# Nanobody mutations at the surface of a streptococcal thioesterase domain

The nanobody covered a patch of β-strands and adjoining loops on a thioesterase domain-containing protein from Streptococcus, where aliphatic side chains lay among polar and charged ones. Every structure and outcome here came from computational prediction, and none was measured.

Target sequence: MSDNHLHEIRVFENFDMVSFEKGHVIVTTEVVDKSLNYYGFAHGGYIFTLCDQISGLVSISTGFDAVTLQSSINYLKSGKLGDTLLIDGRCVHDGRTTKVVDVTVTNQLKQEVAKATFTMFVTGKRKDD

Starting nanobody: QVQLVESGGGLVQPGGSLRLSCVDSRSISGYLYLNWYRQAPGKERELVAALIGGRRIYYADSVKGRFTISRDNAKNTVYLQMRDLKPEDTAVYYCNLEGYRPSDPNPWGQGTQVTVSS

In silico complex, binder last:
């Protein structure tokens, strides 16, 4: 095991799919010990990975495979052990070559934990979709 | 909308139990949050329990272990089962439902009084 500076970060161990509609995906998850940073708060990479995965699902919901081209994220409030995080992704630009997805992360008190924007590059149309 | 109707409040002795009900004229399965708030005289309204995304539950620390939120989709009813009631639980209790989209209506009930005293 590495010292306190490098450790495994786990994501998606306990998520629930709340809604999966064209251009709009909502999931919930709980912050667990394996998702914390050195200071005992939800790791920034954990939060980012939740947003990135939801951005991919939003792209899929519009009928297309896509990869992340660019993103920005602002961390507005710490996630704490045991918090319920709600991740809400909305397609705000549904282009032929790119899609833009806004993602908001809120806790159980409806306080904003993070806000992100992802530019997704379309790699293909989904078959049998 | 004012179509939310809370009931089940009343006067109860410390240690007693009450079950609050909140009935919506519309389907409750279409809401992202099913919430119970309370407001004591002179205090800010506080969230005491929530059912989030149909599966996850929040309780305020002051009520954890004593209150249970639940629902019956067939009856379009949200419940708050309150046990081991204390004088500090005295408040008007409000049901509030919140939708998936910002444009969805987020109705509140009129409130039901809970009074805990000997």
């Amino acid at each position: 095991m590495s010292d306190n500076h490098l450790h495994e970060i786990r994501v998606f161990e306990n998520f629930d799919m709340v809604s999966f509609e064209k251009g709009h995906v909502i999931v919930t998850t709980e912050v667990v010990d394996k998702s914390l940073n050195y200071y005992g708060f939800a790791h920034g990479g954990y939060i980012f990975t939740l947003c990135d995965q939801i951005s991919g699902l939003v792209s899929i919901s519009t009928g297309f495979d896509a990869v992340t081209l660019q993103s920005s994220i602002n961390y507005l409030k710490s996630g704490k052990l045991g918090d319920t995080l709600l991740i809400d992704g909305r397609c705000v630009h549904d282009g032929r070559t790119t899609k833009v997805v806004d993602v908001t992360v809120t806790n159980q008190l409806k306080q904003e934990v993070a806000k992100a924007t992802f530019t997704m590059f379309v790699t293909g149309k989904r078959k049998d979709d | 909308q004012v179509q939310l109707v809370e009931s089940g409040g009343g006067l109860v002795q410390p240690g007693g139990s009450l079950r609050l009900s909140c009935v919506d004229s519309r389907s409750i399965s279409g809401y992202l949050y099913l919430n119970w708030y309370r407001q004591a005289p002179g205090k800010e309204r506080e969230l005491v329990a929530a059912l989030i995304g149909g599966r996850r539950i929040y309780y305020a620390d002051s009520v954890k272990g004593r209150f249970t939120i639940s629902r019956d989709n067939a009856k379009n009813t949200v419940y708050l089962q309150m046990r081991d009631l204390k004088p500090e639980d005295t408040a008007v209790y409000y049901c509030n439902l919140e939708g998936y989209r910002p444009s969805d209506p987020n109705p509140w009930g009129q409130g039901t009084q809970v009074t805990v005293s000997s």

Numbering ran sequentially along each chain, not by an antibody scheme. Each mutant was made from, and compared with, the best design so far, called the current lead.

## 1. Positions 96 and 100

In CDR3, N to D at position 96 with Y to R at position 100 amounted to a large predicted downgrade to binding. Binder Y100 had rested against target V18, S19 and I26, while N96 grazed target K110. The mutant could not be placed reliably, leaving the cause unresolved.

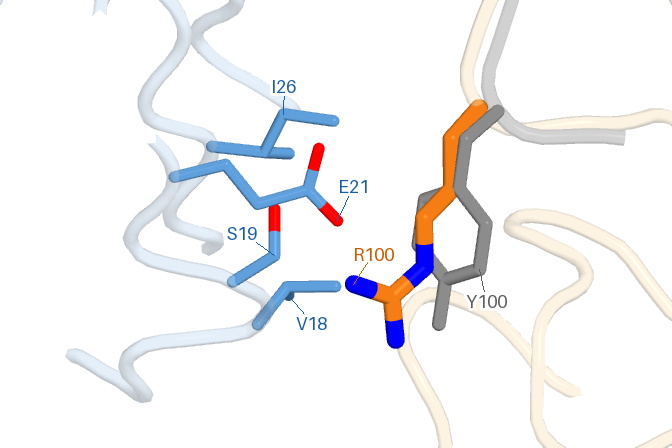
Y to R at position 100, with the old side chain gray, the new one orange, and target V18, S19, E21 and I26 blue. Throughout, dashed lines are the polar contacts of just the one model drawn; a bond that most other predictions lack is treated as absent in the text.

## 2. Positions 98, 100 and 101

With E to G at position 98, Y to R at position 100 and R to D at position 101, the target was predicted to be held more tightly. CDR3 gave up its Y100 packing and its salt bridges to target K110 and E21. Among other shifts, binder Y33 gained packing against target Q108 and hydrogen bonds to target T106 and the N107 backbone, which may have outweighed the losses. All three mutations were carried forward.

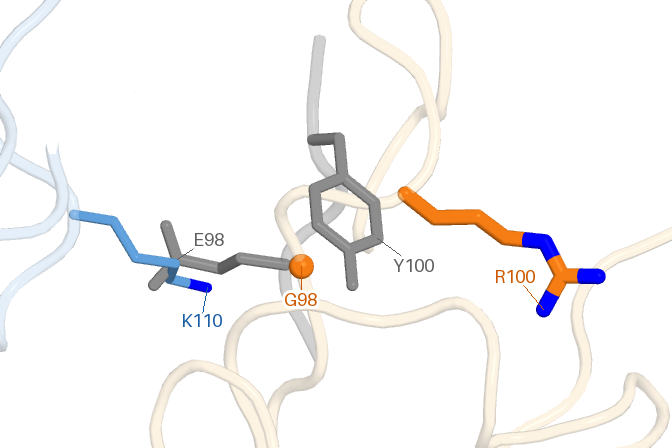
Y to R at position 100 and E to G at position 98, with target K110 and the old binder overlaid on the new pose.

## 3. Positions 33 and 50

In the model, Y to R at position 33 with A to L at position 50 appeared to compromise binding severely. No dependable pose emerged. Arginine probably could not reproduce the fit of binder Y33 against target L86, Q108 and K110, though leucine might also have crowded target Q108.

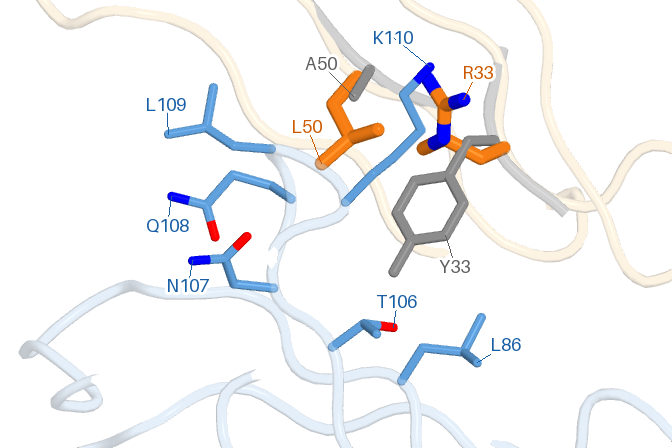
Y to R at position 33 and A to L at position 50, overlaid on the earlier pose beside target L86, Q108 and K110.

## 4. Positions 33 and 103

After Y to T at position 33 and S to D at position 103, the nanobody ended up with far worse predicted binding. Its placement was uncertain. Binder S103 had made no lasting contact, so the likelier cause was threonine's inability to match tyrosine's reach and packing surface.

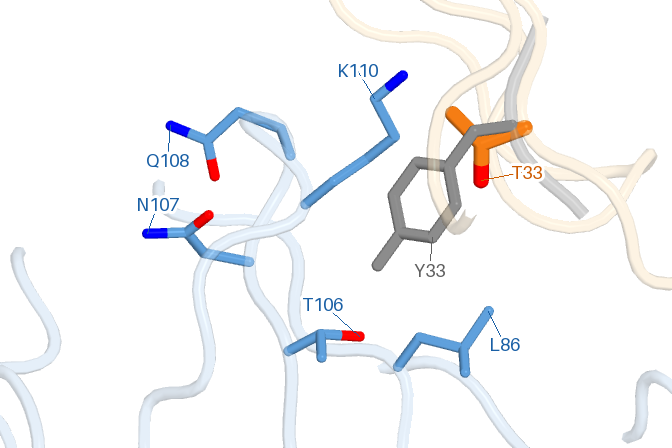
Y to T at position 33, overlaid on the earlier pose beside target L86, T106, N107, Q108 and K110.

## 5. Positions 50 and 55

For A to S at position 50 with R to K at position 55, computed binding was worse than that of the current lead. Binder K55 still touched target D16 but lacked arginine's salt bridge, while serine, like alanine, only brushed target Q108. Arginine's longer, forked side chain may have suited the carboxylate better.

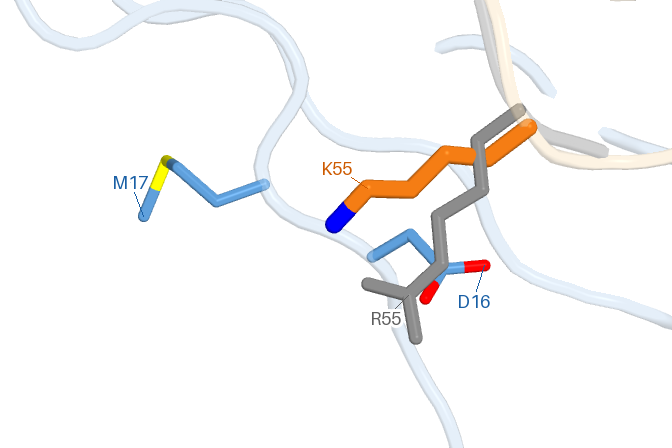
R to K at position 55, with target D16 and M17.

## 6. Positions 56, 98 and 106

The predicted effect of R to T at position 56, G to R at position 98 and N to G at position 106 was strongly detrimental. Binder R56 had paired with target D16, hydrogen-bonded to target T28 and the N14 backbone, and lain along target T28, T29 and T84. Threonine could hardly span these partners, although the uncertain pose left each mutation's share unknown.

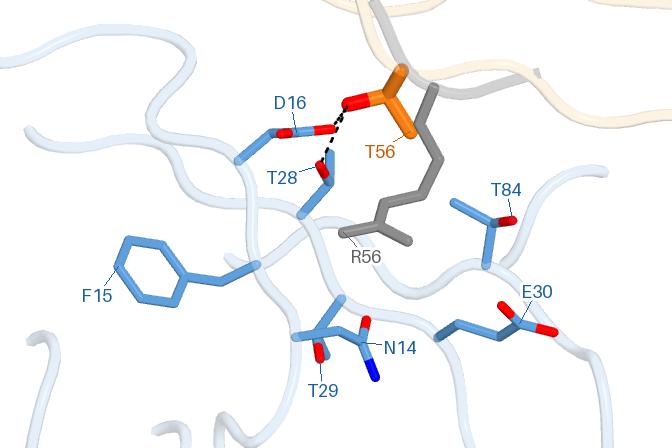
R to T at position 56, with target N14, D16, T28, T29 and T84.

## 7. Positions 32 and 52

L to I at position 32 with I to D at position 52 represented a major downgrade in modelled binding. Binder L32 had contacted target I26 and L86, and binder I52 had met target T84, L86 and Q108. No pose was trustworthy, but burying a carboxylate on this largely nonpolar patch was plausibly costly.

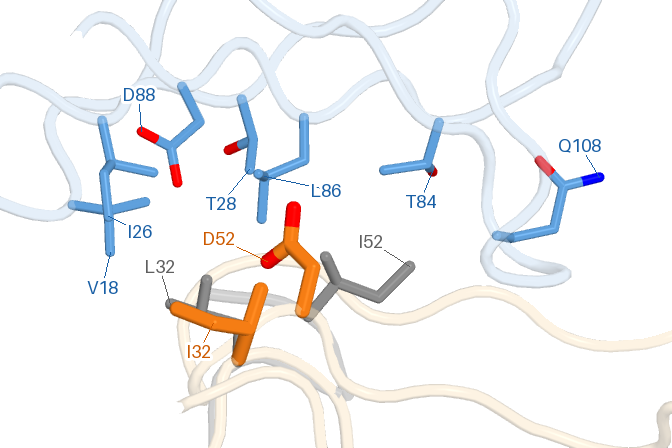
I to D at position 52 and L to I at position 32, overlaid on the earlier pose beside target I26, T84, L86 and Q108.

## 8. Positions 96 and 97

Once N to D at position 96 and L to N at position 97 were introduced, the target was expected to be held more tightly. At binder position 96, a hydrogen bond to target K110 became a salt bridge, the probable source of the gain, while position 97 stayed peripheral. D96 had also appeared in mutant 1, so its value may have depended on the surrounding loop. Both mutations joined the current lead.

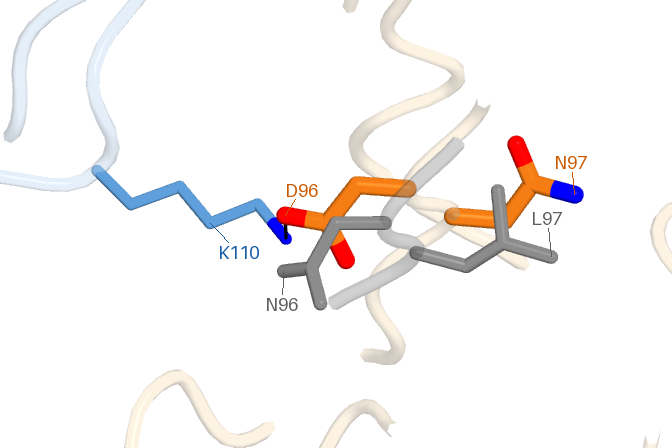
N to D at position 96 and L to N at position 97, with target K110.

## 9. Positions 96 and 97

By prediction, D to Y at position 96 with N to T at position 97 appeared to weaken binding greatly. The mutant had no reliable pose, perhaps because a bulky neutral ring replaced the charge partner of target K110.

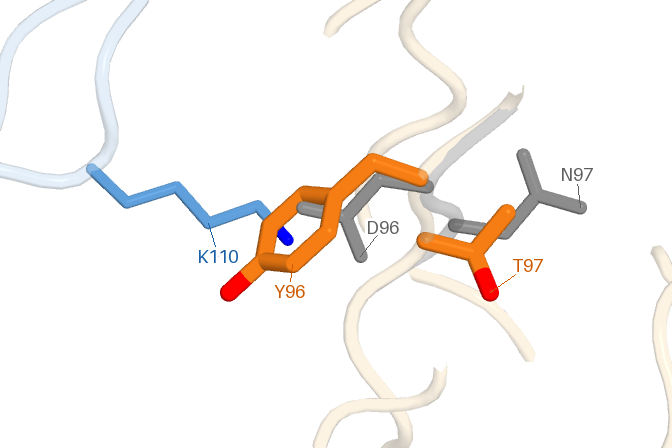
D to Y at position 96 and N to T at position 97, overlaid on the earlier pose beside target K110.

## 10. Positions 32 and 100

L to S at position 32 and R to V at position 100 left the nanobody binding far worse in the model. Binder V100 reached target D88, but S32 scarcely met target I26 and L86. Losing leucine's hydrophobic cover there seemed the likelier explanation.

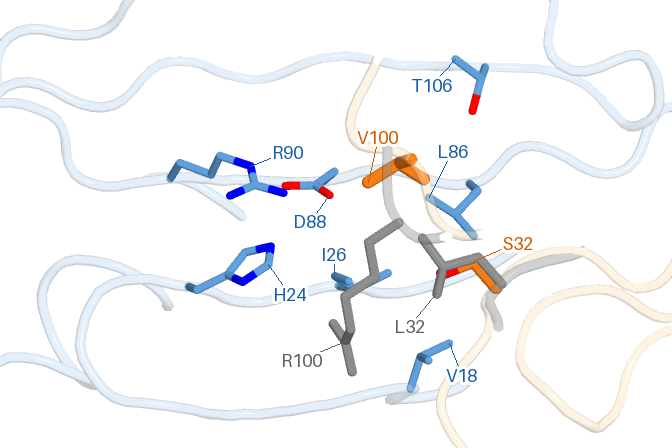
R to V at position 100 and L to S at position 32, with target I26, L86 and D88.

## 11. Positions 56 and 96

For R to N at position 56 with D to E at position 96, predicted binding fell far below that of the current lead. The pose was unresolved. Asparagine removed the charge facing target D16, while glutamate kept the charge facing target K110 but may have been too long.

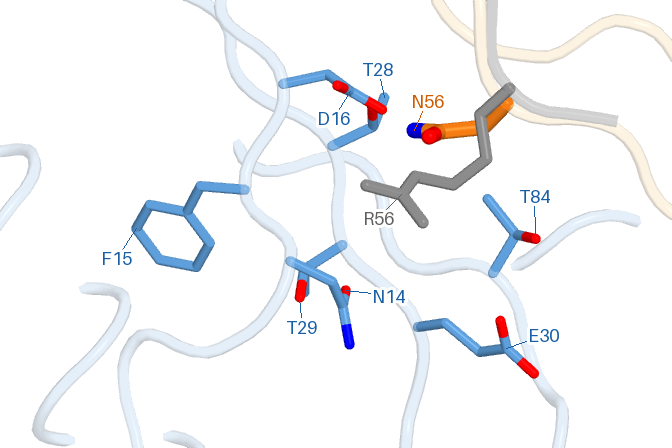
R to N at position 56, overlaid on the earlier pose beside target N14, D16, T28 and T84.

## 12. Positions 33, 53 and 56

The computed effect of Y to K at position 33, G to N at position 53 and R to N at position 56 was highly unfavorable. No credible placement was found. Removing binder Y33 and R56 probably dismantled both of their hydrogen-bond networks, obscuring any effect of N53 near target V18 and T28.

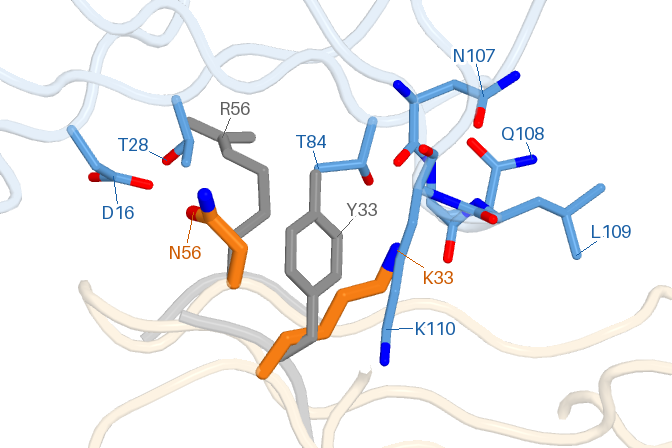
R to N at position 56 and Y to K at position 33, overlaid on the earlier pose beside target D16, T28, N107 and Q108.

## 13. Positions 33 and 56

Y to I at position 33 with R to L at position 56 was a predicted downgrade to binding. The nanobody changed pose: its I33 lay against target F20, E21, K22 and S61, and its L56 found no stable partner. Aliphatic replacements apparently could not sustain the original polar contacts.

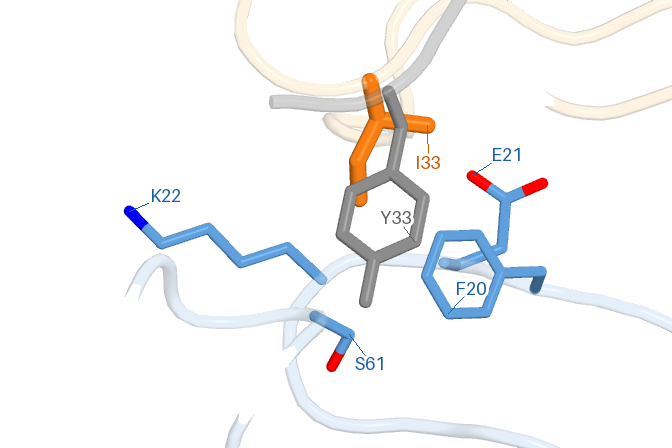
Y to I at position 33, with target F20, E21, K22 and S61 and the old binder overlaid on the new pose.

## 14. Positions 56, 58 and 96

With R to S at position 56, Y to L at position 58 and D to N at position 96, the target was predicted to be held far more weakly. Placement was doubtful. Losing charges opposite target D16 and K110, and the ring against target Q108, could each have contributed.

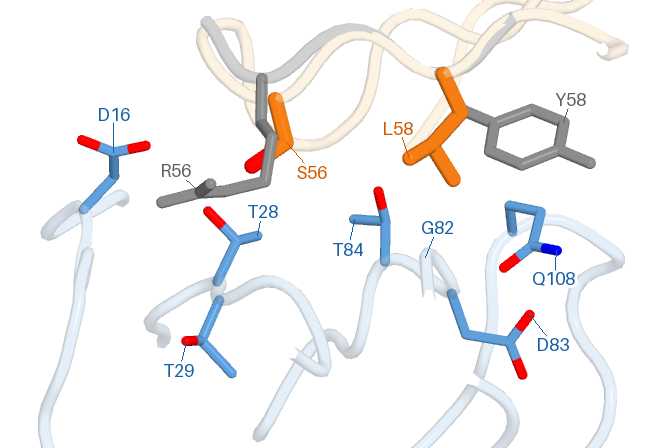
R to S at position 56 and Y to L at position 58, overlaid on the earlier pose beside target D16, T28, T84 and Q108.

## 15. Positions 32, 33 and 58

As modelled, L to F at position 32, Y to E at position 33 and Y to N at position 58 appeared to impair binding sharply. No convincing pose remained. Both binder tyrosines that had touched target Q108 were gone, and phenylalanine may have fitted poorly against target I26 and L86.

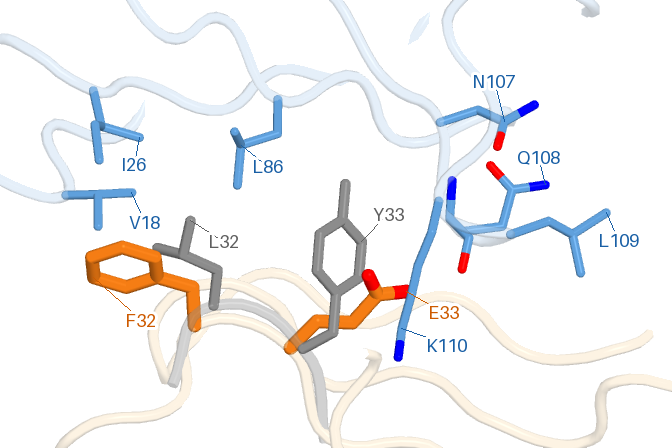
L to F at position 32 and Y to E at position 33, overlaid on the earlier pose beside target I26, L86, Q108 and K110.

## 16. Positions 52 and 106

The predicted effect of I to V at position 52 with N to S at position 106 was favorable. Binder V52 kept target T84 and L86 but released Q108, and binder S106 made no persistent contact. Framework Y37 gained packing against target L109, while binder R55 lost packing against target D16 but kept its salt bridge. These small shifts did not clearly explain the gain. Both mutations were retained.

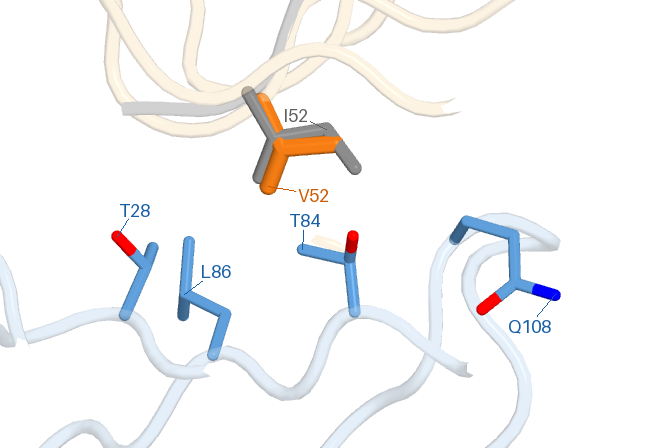
I to V at position 52, with target T28, T84, L86 and Q108.

## The final design and the target's preferences

Mutant 16 was the best overall, combining the mutations of mutants 2, 8 and 16. Its interface was confidently modelled, and its predicted binding was far better than that of the starting nanobody.

Final nanobody: QVQLVESGGGLVQPGGSLRLSCVDSRSISGYLYLNWYRQAPGKERELVAALVGGRRIYYADSVKGRFTISRDNAKNTVYLQMRDLKPEDTAVYYCDNGGRDPSDPSPWGQGTQVTVSS

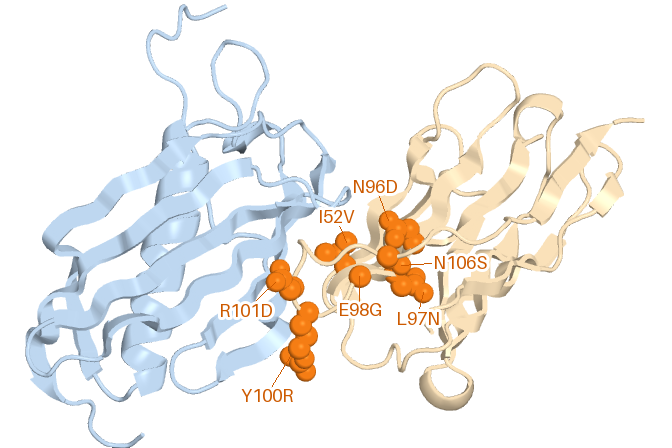
The final complex, with the target pale blue, the binder pale orange and side chains that differ from the start as orange spheres.

The predictions favored a nonpolar center flanked by complementary charges, although no mutation was tested alone. In the center, aliphatic binder residues L32 and V52 covered target I26, T84 and L86, and binder Y33 combined ring packing with hydrogen bonds to target T106 and N107. Binder Y37, L47 and Y58 lined the target's Q108–L109 loop. On the flanks, the models preferred arginines at binder positions 55 and 56 for target D16, and aspartate at position 96 for target K110.

The predictions argued against replacing binder Y33 or R56, placing small polar or acidic side chains at positions 32 and 52, or giving up the salt bridges made from positions 55 and 96.